# Walking a small helical binder across a rubrerythrin-family protein

The target is a rubrerythrin diiron-binding domain-containing protein from bacteria, and the binder is a minibinder of 70 residues. Every structure, contact and binding effect described here was computed from predicted structures, and none was measured, so whether any of these designs really binds is unknown.

Target sequence: MNEQYLTLKDIFDACQEVELRVAKIYAKLALLLGSVDDRVERFWATMSTEEWQHHVLVDFGRNLCEQAFDINMQITDLPTSISIDRIRNGLAEHEHRLAEMNLTLNDAFKTAIEIESSEADQLFIYLTKKIKKAVQETGQTFLLGRLNRIGKEMQHHHKALVVATKRFSNDPDIVRSALSLTDDNR

Starting design: RRERLTKRMLRIFLGLFGIDDEEKIDEIFNRLFVDDSGDPEDVFRKYFGDPDEQRALREFYDFLKEELLN

Co-folded model of the target and the binder:
Amino acid sequence: MNEQYLTLKDIFDACQEVELRVAKIYAKLALLLGSVDDRVERFWATMSTEEWQHHVLVDFGRNLCEQAFDINMQITDLPTSISIDRIRNGLAEHEHRLAEMNLTLNDAFKTAIEIESSEADQLFIYLTKKIKKAVQETGQTFLLGRLNRIGKEMQHHHKALVVATKRFSNDPDIVRSALSLTDDNR
Amino acid sequence: RRERLTKRMLRIFLGLFGIDDEEKIDEIFNRLFVDDSGDPEDVFRKYFGDPDEQRALREFYDFLKEELLN
């Protein structure tokens, strides 16, 4: 986006696009790399479907925000550390890498670590805060349980990647990179 | 192999909506992905009363068909 005016709708559109593109990447990894070990296939399938669960939360949250706010309102509080264009460019590079057909399991872990350390999670978290405000404004609480668990669920999502990397990759540089996903707690 | 992966992902997804009964998961999977003669919208309506939940399953169904079964 070359212009300075982002609407809440633009942020929802971008986040839904990003979540679906990541879910697609992880599903392809399950297909490409899971044939010889059910644990590898199950790991990538779980990662893909957890991104889909994020998409569902965003989709339901969008409907709630439409009731609470003008979704075409201009957003001025998006953290400057988040660039939708940078997120999209990173995903495009990962998608090109997957198309090369020679992706190794170590390449897949590097890809996932880059995705999970990217601004994509920060964009998603930003939207969950807006959705929580919509819960407060509308009094409709059906999403509140999911919203309250999302931080813990994302921690488990990242820890699952660390565990899988330790289990299936013997490259210490990849393991070290995965561990950085959990360093923010210190 | 693709059908097993599809069912695995469907199981995880349905867990989001509190569906964890394997017999029900089997029925949903078979009607959506094994028996081509039915209308998938009938499955969405049978298991989900909320239009938002029906839409979520429809979108996931389309994703699974496009990415895993094409």
């Amino acid at each position: 986006m070359n212009e300075q005016y982002l609407t809440l709708k633009d942020i929802f559109d971008a986040c839904q696009e990003v979540e679906l593109r990541v879910a697609k990447i992880y599903a392809k990894l399950a297909l490409l790399l899971g044939s010889v070990d059910d644990r590898v296939e199950r790991f990538w399938a779980t990662m893909s479907t957890e991104e889909w669960q994020h998409h569902v939360l965003v989709d339901f949250g969008r409907n709630l925000c439409e009731q609470a706010f003008d979704i075409n309102m201009q957003i001025t509080d998006l953290p400057t550390s988040i660039s939708i264009d940078r997120i999209r460019n990173g995903l495009a590079e990962h998608e090109h890498r997957l198309a090369e057909m020679n992706l190794t399991l170590n390449d897949a872990f590097k890809t996932a670590i880059e995705i999970e350390s990217s601004e994509a999670d920060q964009l998603f978290i930003y939207l969950t805060k807006k959705i929580k405000k919509a819960v407060q404004e509308t009094g409709q609480t059906f999403l509140l349980g999911r919203l309250n668990r999302i931080g813990k669920e994302m921690q488990h999502h990242h820890k699952a990647l660390v565990v899988a990397t330790k289990r299936f990759s013997n490259d210490p540089d990849i393991v070290r990179s995965a561990l950085s996903l959990t360093d923010d707690n210190r | 192999r693709r059908e097993r992966l599809t069912k695995r992902m469907l199981r995880i997804f349905l867990g989001l909506f509190g569906i964890d009964d394997e017999e029900k998961i089997d029925e949903i999977f078979n009607r959506l992905f094994v028996d081509d003669s039915g209308d998938p919208e009938d499955v969405f309506r049978k298991y989900f009363g909320d239009p938002d939940e029906q839409r979520a399953l429809r979108e996931f169904y389309d994703f699974l068909k496009e990415e895993l079964l094409n």

In the starting model, the binder laid its first and fourth helices against a mostly helical face of the target. Three regions made up the interface. At one end, binder residues R1, R2 and L5 met the target's A30, L31 and E41, with R1 also reaching the loop at S35. Along the middle, helix 1 ran past the target's A45, T46, T49, Q53 and V56, presenting R8, M9, I12, F13 and L16. On the other side, helix 4 placed F63 among the target's A23, K24, A27 and W52, F60 against W52, and R55 beside D59. The face was therefore mixed: greasy patches and an exposed tryptophan, interrupted by threonines, glutamine and several charges.

Each variant below carried one change to the working design, meaning the best design so far.

## 1. D52N

D52N, on helix 4, was predicted to be tolerated, ranking about level with the starting design, which remained the working design. The binder's D52 had rested on the target's F60 and hydrogen-bonded to its N63. N52 kept both contacts. Asparagine is close to aspartate in size but carries no charge, so the negative charge probably mattered little here.

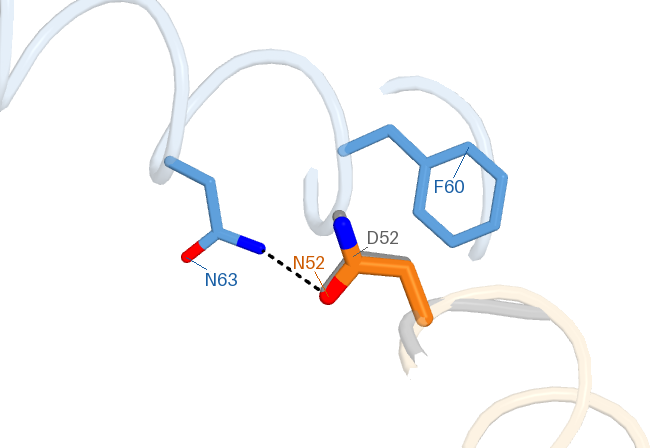
Close-up of D52N, with the old side chain in gray, the new one in orange and the target's F60 and N63 in blue. In every panel, a dashed line is a polar contact in that particular model; some don't hold up in repeat predictions, and the text doesn't count them.

## 2. I12Q

I12Q, in the middle of helix 1, was superior by the score and became the working design. I12 had packed on the target's T46 and T49, while its backbone hydrogen-bonded to Q53. Q12 still packed on both threonines and also hydrogen-bonded to them, though the backbone bond to Q53 was no longer seen. A polar side chain probably suits this threonine-lined stretch better than a purely greasy one. Nearby, the binder's R8 lost its packing on A45.

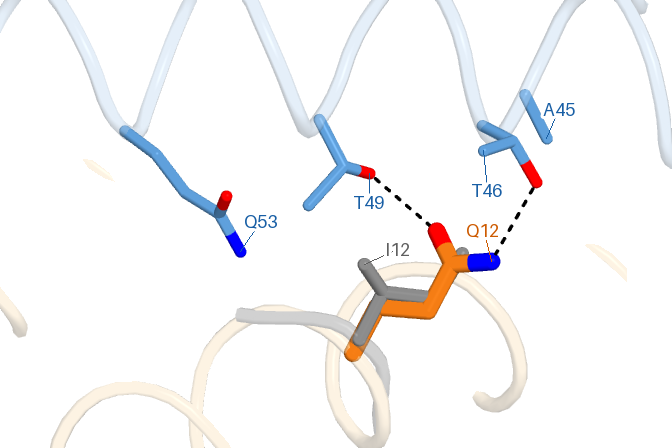
Close-up of I12Q, with the target's A45, T46, T49 and Q53.

## 3. L5G

L5G, near the start of helix 1, was predicted to diminish binding severely, and the working design stood. L5 had packed on the target's A30, L31 and E41; G5 kept only a faint touch on E41. The damage spread to neighbors: R1 lost its salt bridge with E41 and its bond to the backbone of L31, and R2 came away from L31. The likeliest reason is the loss of a greasy side chain that had covered A30 and L31.

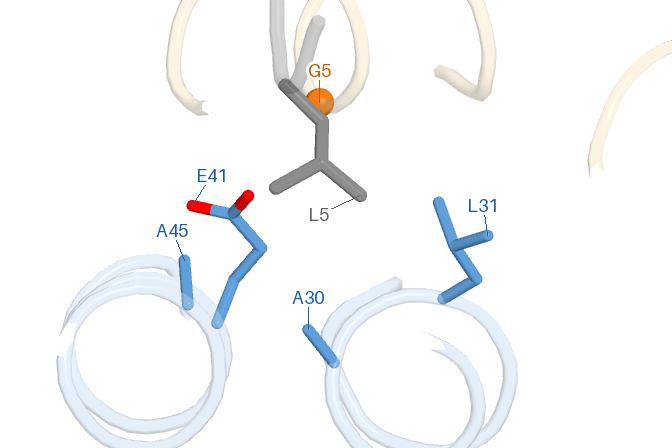
Close-up of L5G, with the target's A30, L31, E41 and A45.

## 4. R8I

R8I, one turn further along helix 1, ranked about the same as the working design, which was kept. R8 had formed salt bridges with the target's D38 and E41, but it also sat near R42, a like charge. I8 gave up the salt bridges and only grazed E41, R42 and A45. Perhaps relief from the repulsion by R42 offset the lost attraction, although the binder's R11 now came close to R42 instead.

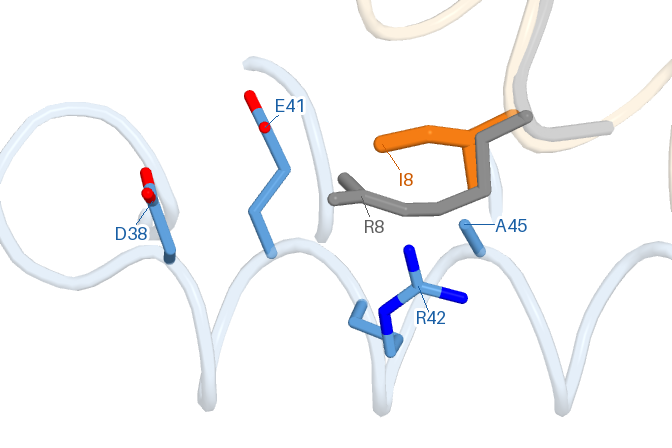
Close-up of R8I, with the target's D38, E41, R42 and A45.

## 5. R1Y

R1Y, in the loop before helix 1, ranked worse, so the working design was unchanged. R1 had made a salt bridge with the target's E41, hydrogen-bonded to the backbone of A30 and L31, and packed on L31 and S35. Y1 kept the bond to the backbone of L31 and the packing on S35, but lost the rest. This variant alone cannot show whether the missing contacts or the new ring was to blame.

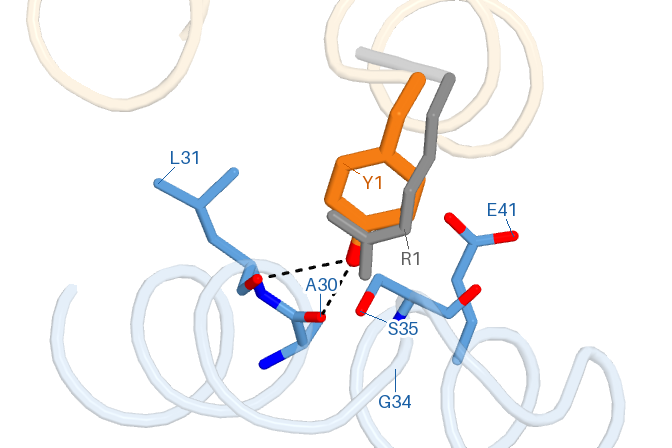
Close-up of R1Y, with the target's A30, L31, G34, S35 and E41.

## 6. R55Q

R55Q, on helix 4, was predicted to be damaging and was not carried forward. R55 had formed a salt bridge with the target's D59. Q55 held no lasting contact with the target, and the binder's own E59 now lay near D59, negative beside negative. A positive charge here probably helps to balance D59, something neutral glutamine cannot do.

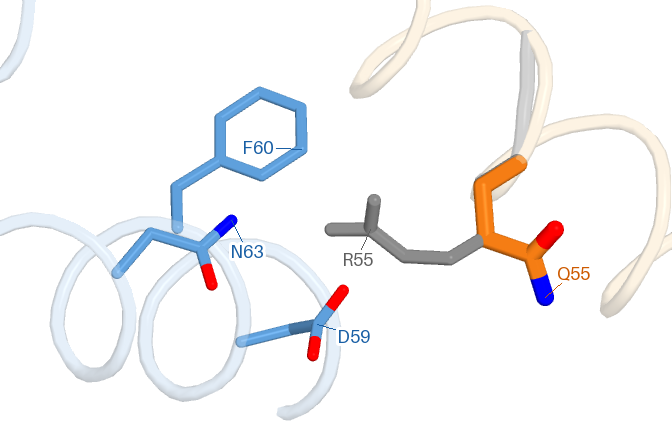
Close-up of R55Q, with the target's D59, F60 and N63.

## 7. A56G

A56G, the next position on helix 4, ranked far worse, leaving the working design in place. A56 had packed on the target's F60. G56 replaced that with a hydrogen bond from its own backbone to D59, and the whole binder shifted in its modelled position. Q12 lost its bond to T49, L16 its packing on V56, and D52 its contact with F60. Glycine makes a helix more flexible, which may have contributed, but the shift makes it hard to pin the loss on any one contact.

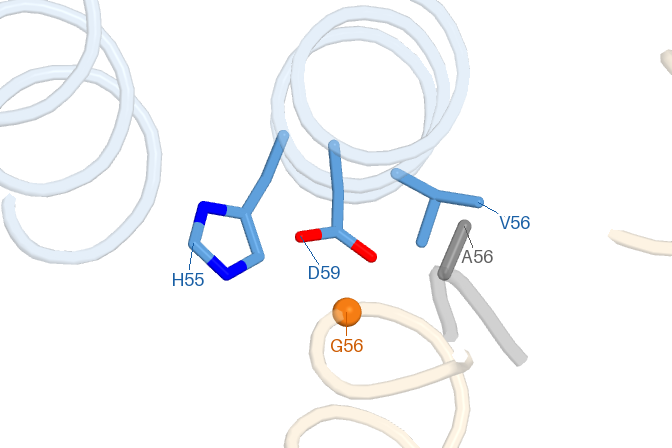
Close-up of A56G, the old binder laid onto the new pose, with the target's H55, V56 and D59.

## 8. L68R

L68R, near the end of helix 4, was inferior by the score, and the working design carried on. L68 had only brushed the target's A27, and R68 found no stable partner. The larger differences were nearby: the binder's E67 lost its packing on K24 and its salt bridge with it, and L16 no longer packed on V56. An added positive charge may have drawn E67 away from K24, though the contacts do not prove it.

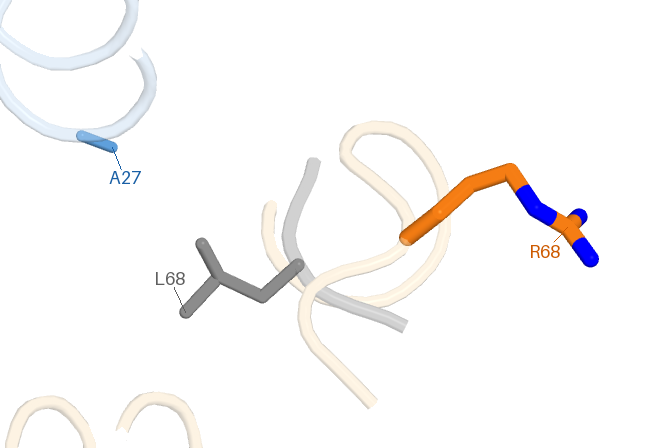
Close-up of L68R, with the target's A27.

## 9. F63M

F63M, on helix 4, was predicted to weaken binding greatly, so F63 stayed. F63 had packed on the target's A23, K24, A27 and W52. M63 held on to K24 and W52 but lost both alanines. The binder's F13 and L16 also left V56, and E67 exchanged its salt bridge with K24 for one made by E66. The likely cause is that methionine, lacking a ring, filled this greasy site less well.

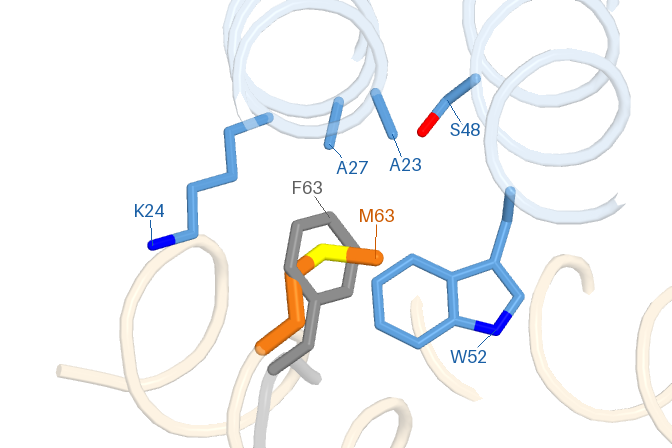
Close-up of F63M, with the target's A23, K24, A27, S48 and W52.

## 10. F63L

F63L, at the same position, also ranked far worse and was set aside. Like methionine, L63 kept the target's K24 and W52 and lost A23 and A27. The binder's L68 picked up packing on A27, while E67 lost its salt bridge with K24. Leucine is greasy but smaller than phenylalanine and not aromatic, so greasiness alone was apparently not enough.

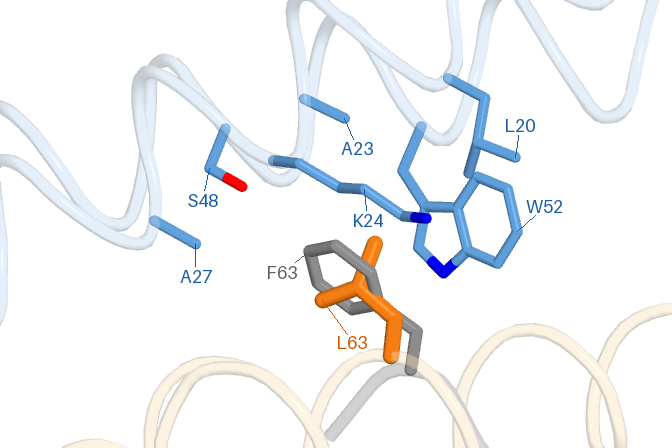
Close-up of F63L, with the target's L20, A23, K24, A27, S48 and W52.

## 11. F60E

F60E, one turn earlier on helix 4, was predicted to be strongly damaging, and the working design held. The binder's F60 had packed on the target's W52. E60 still packed there and even gained a hydrogen bond to W52, so the direct contacts do not show the loss. Elsewhere, F13 moved from V56 to W52, and R1 lost its bond to the backbone of L31. A charged side chain is probably a poor substitute for an aromatic one against tryptophan.

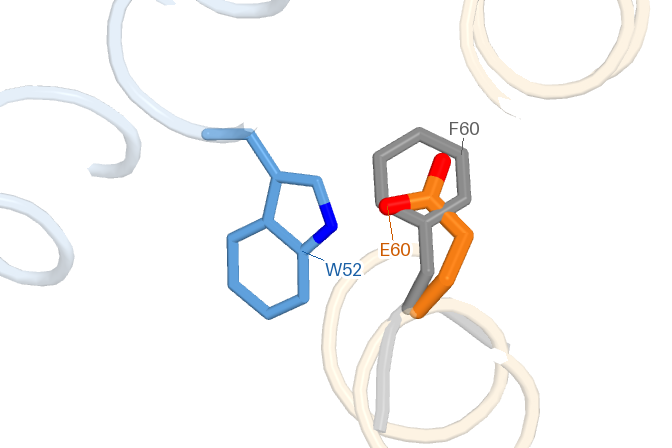
Close-up of F60E, with the target's W52.

## 12. F63I

F63I returned to the F63 site and ranked worse, though not as steeply as the methionine and leucine variants. The working design was retained. I63 kept the target's K24 and W52, lost A23 and A27, and reached L20. Again the binder's F13 left V56 and E67 lost its salt bridge with K24. As with the other two, the missing aromatic ring is the simplest explanation.

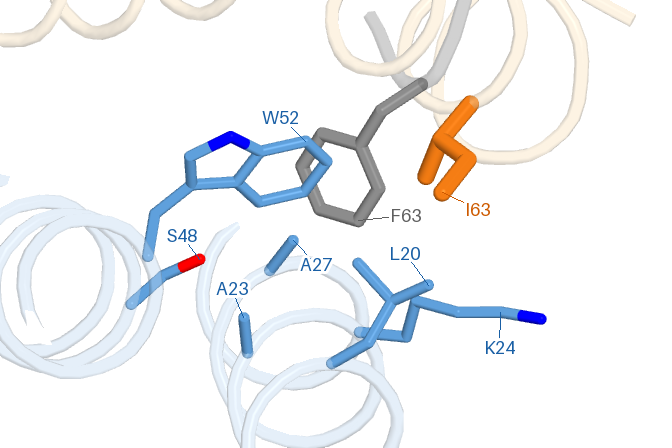
Close-up of F63I, with the target's L20, A23, K24, A27, S48 and W52.

## 13. R1S

R1S, back in the opening loop, was predicted to be tolerated: it ranked about even with the working design, which was kept. S1 lost nearly everything R1 had done, including the salt bridge with the target's E41 and the bonds to the backbone of A30 and L31, keeping only a glancing touch on E41. The score therefore seems to give those contacts little weight, and their loss alone does not explain why R1Y fared worse. The bulky tyrosine itself may have been the problem.

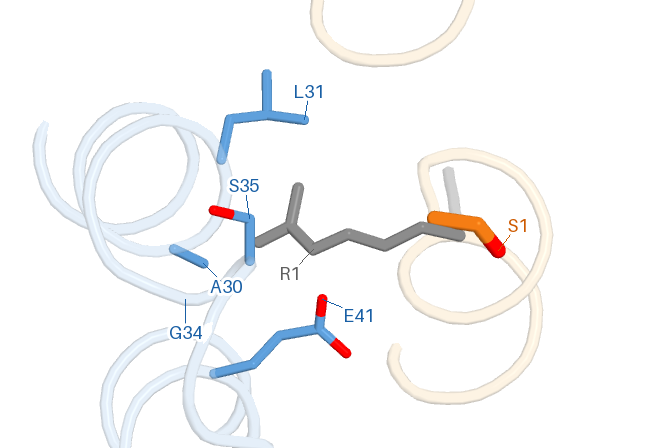
Close-up of R1S, with the target's A30, L31, G34, S35 and E41.

## 14. M9Y

M9Y, on helix 1, ranked far worse and was not adopted. M9 had packed on the target's A45. Y9 made more contacts, packing on A27, A45 and S48 and hydrogen-bonding to S48. Yet its neighbors lost ground: L5 came off A30, L16 off V56, and F63 off A27. The bulkier ring probably crowded the greasy residues around it.

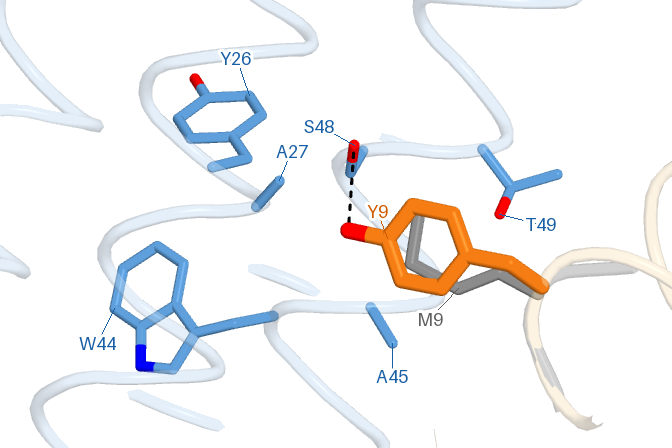
Close-up of M9Y, with the target's Y26, A27, W44, A45, S48 and T49.

## 15. L16Y

L16Y, further along helix 1, was predicted to boost binding and became the new working design. L16 had packed on the target's Q53, V56 and R146. Y16 packed on T49 and Q53 instead, and E67 lost its salt bridge with K24. The contact list, if anything, got shorter, so it does not account for the gain. One possibility is that tyrosine, both aromatic and polar, suits the neighborhood of T49 and Q53 better than leucine.

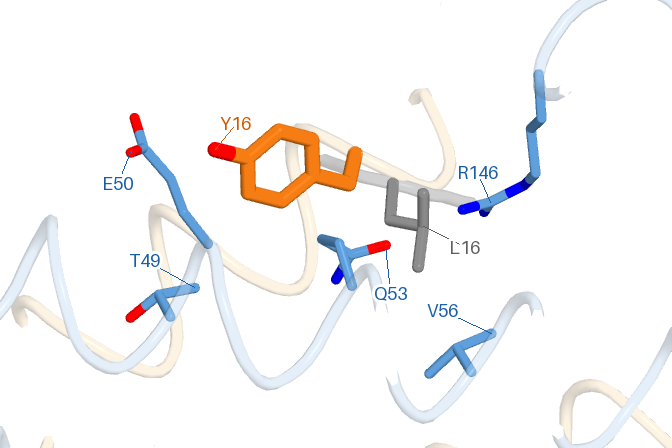
Close-up of L16Y, with the target's T49, E50, Q53, V56 and R146.

## 16. L68V

L68V, near the end of helix 4, ranked about the same as the working design, which was not replaced. L68 had barely met the target's A27, and V68 was just as slight a presence beside A27 and L31. E67 regained its salt bridge with K24, A56 packed on V56, and R1 lost G34, with no clear net effect. Swapping one small greasy side chain for another probably matters little at such a lightly used position.

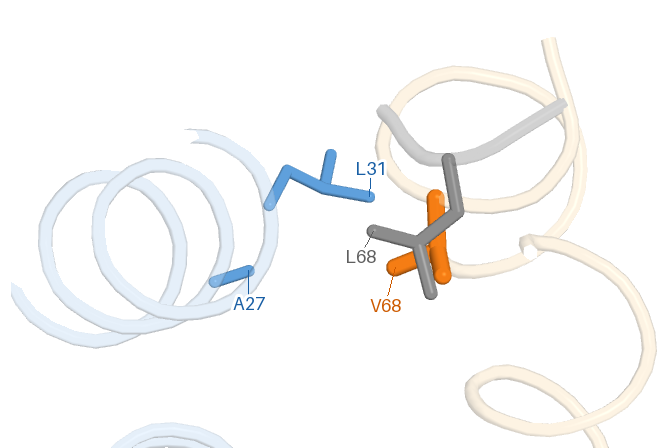
Close-up of L68V, with the target's A27 and L31.

## 17. F63Y

F63Y was predicted to diminish binding, and F63 remained in the working design. Y63 kept the ring and still packed on the target's K24, A27 and W52, losing only A23, while A56 gained packing on V56. Since the ring was preserved, the added hydroxyl is the likely culprit: a polar group in a largely greasy site.

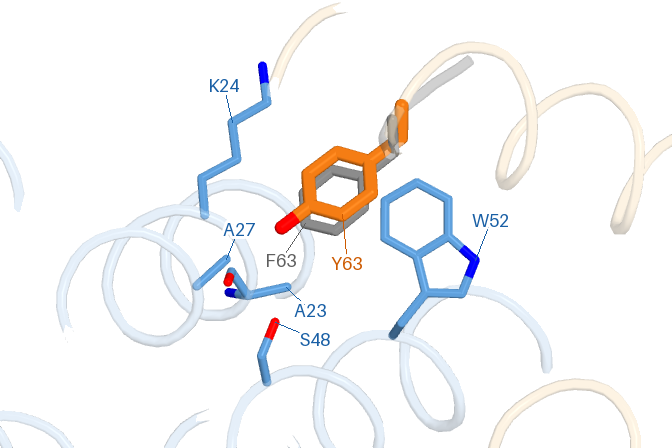
Close-up of F63Y, with the target's A23, K24, A27, S48 and W52.

## 18. L5N

L5N ranked far worse, and the working design stood. N5 still packed on the target's E41 but lost A30 and L31. R1 also lost its packing on L31 and its bonds to the backbone of A30 and L31. Asparagine is polar, and so probably a poor cover for A30 and L31, in keeping with the glycine result at this position.

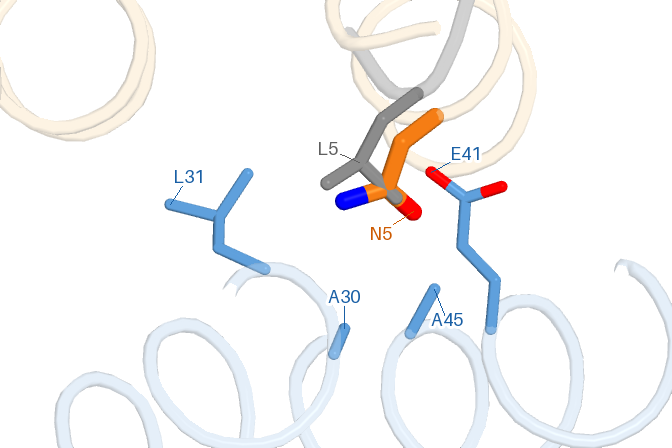
Close-up of L5N, with the target's A30, L31, E41 and A45.

## The final design, and what this target wants

The best design overall was the start with two changes, I12Q and L16Y. It ranked better than the starting design, and its modelled interface was confident.

Final design: RRERLTKRMLRQFLGYFGIDDEEKIDEIFNRLFVDDSGDPEDVFRKYFGDPDEQRALREFYDFLKEELLN

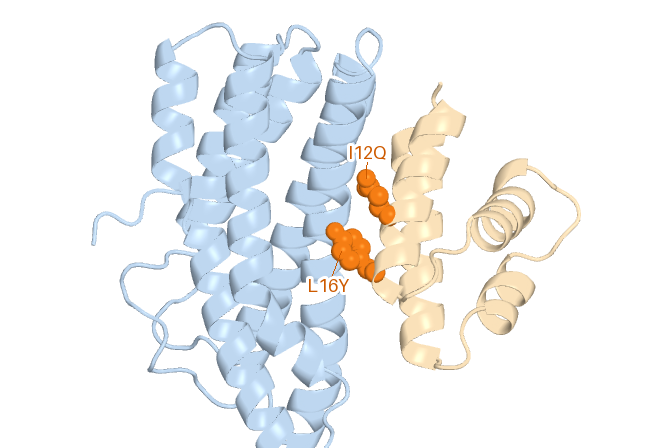
The whole final complex, with the target in pale blue, the binder in pale orange and the side chains that differ from the start as orange spheres.

The predictions favor a binder that keeps greasy anchors at a few positions and turns polar between them. L5 should stay greasy to cover the target's A30 and L31, since glycine and asparagine were both strongly damaging. F63 should stay phenylalanine: methionine, leucine and isoleucine lost the ring, tyrosine added a hydroxyl, and all four ranked worse. F60 appears to want an aromatic side chain against W52, and M9 should not be swapped for a bulky tyrosine; each of these rests on a single variant.

Along the threonine and glutamine stretch, the predictions favor glutamine at position 12 and tyrosine at position 16, although the reason for the second gain is less clear. At position 55, a positive charge facing D59 is favored over a neutral side chain. Alanine is favored over glycine at position 56, where the change shifted the whole binder.

Other positions look more forgiving. D52N, R8I, R1S and L68V changed little, so even a visible salt bridge is not always worth protecting. Forgiving does not mean free, however: tyrosine at position 1 and arginine at position 68 both ranked worse. The broader caution is that a longer contact list did not guarantee a better rank, as M9Y showed, and a shorter one did not rule it out, as L16Y showed.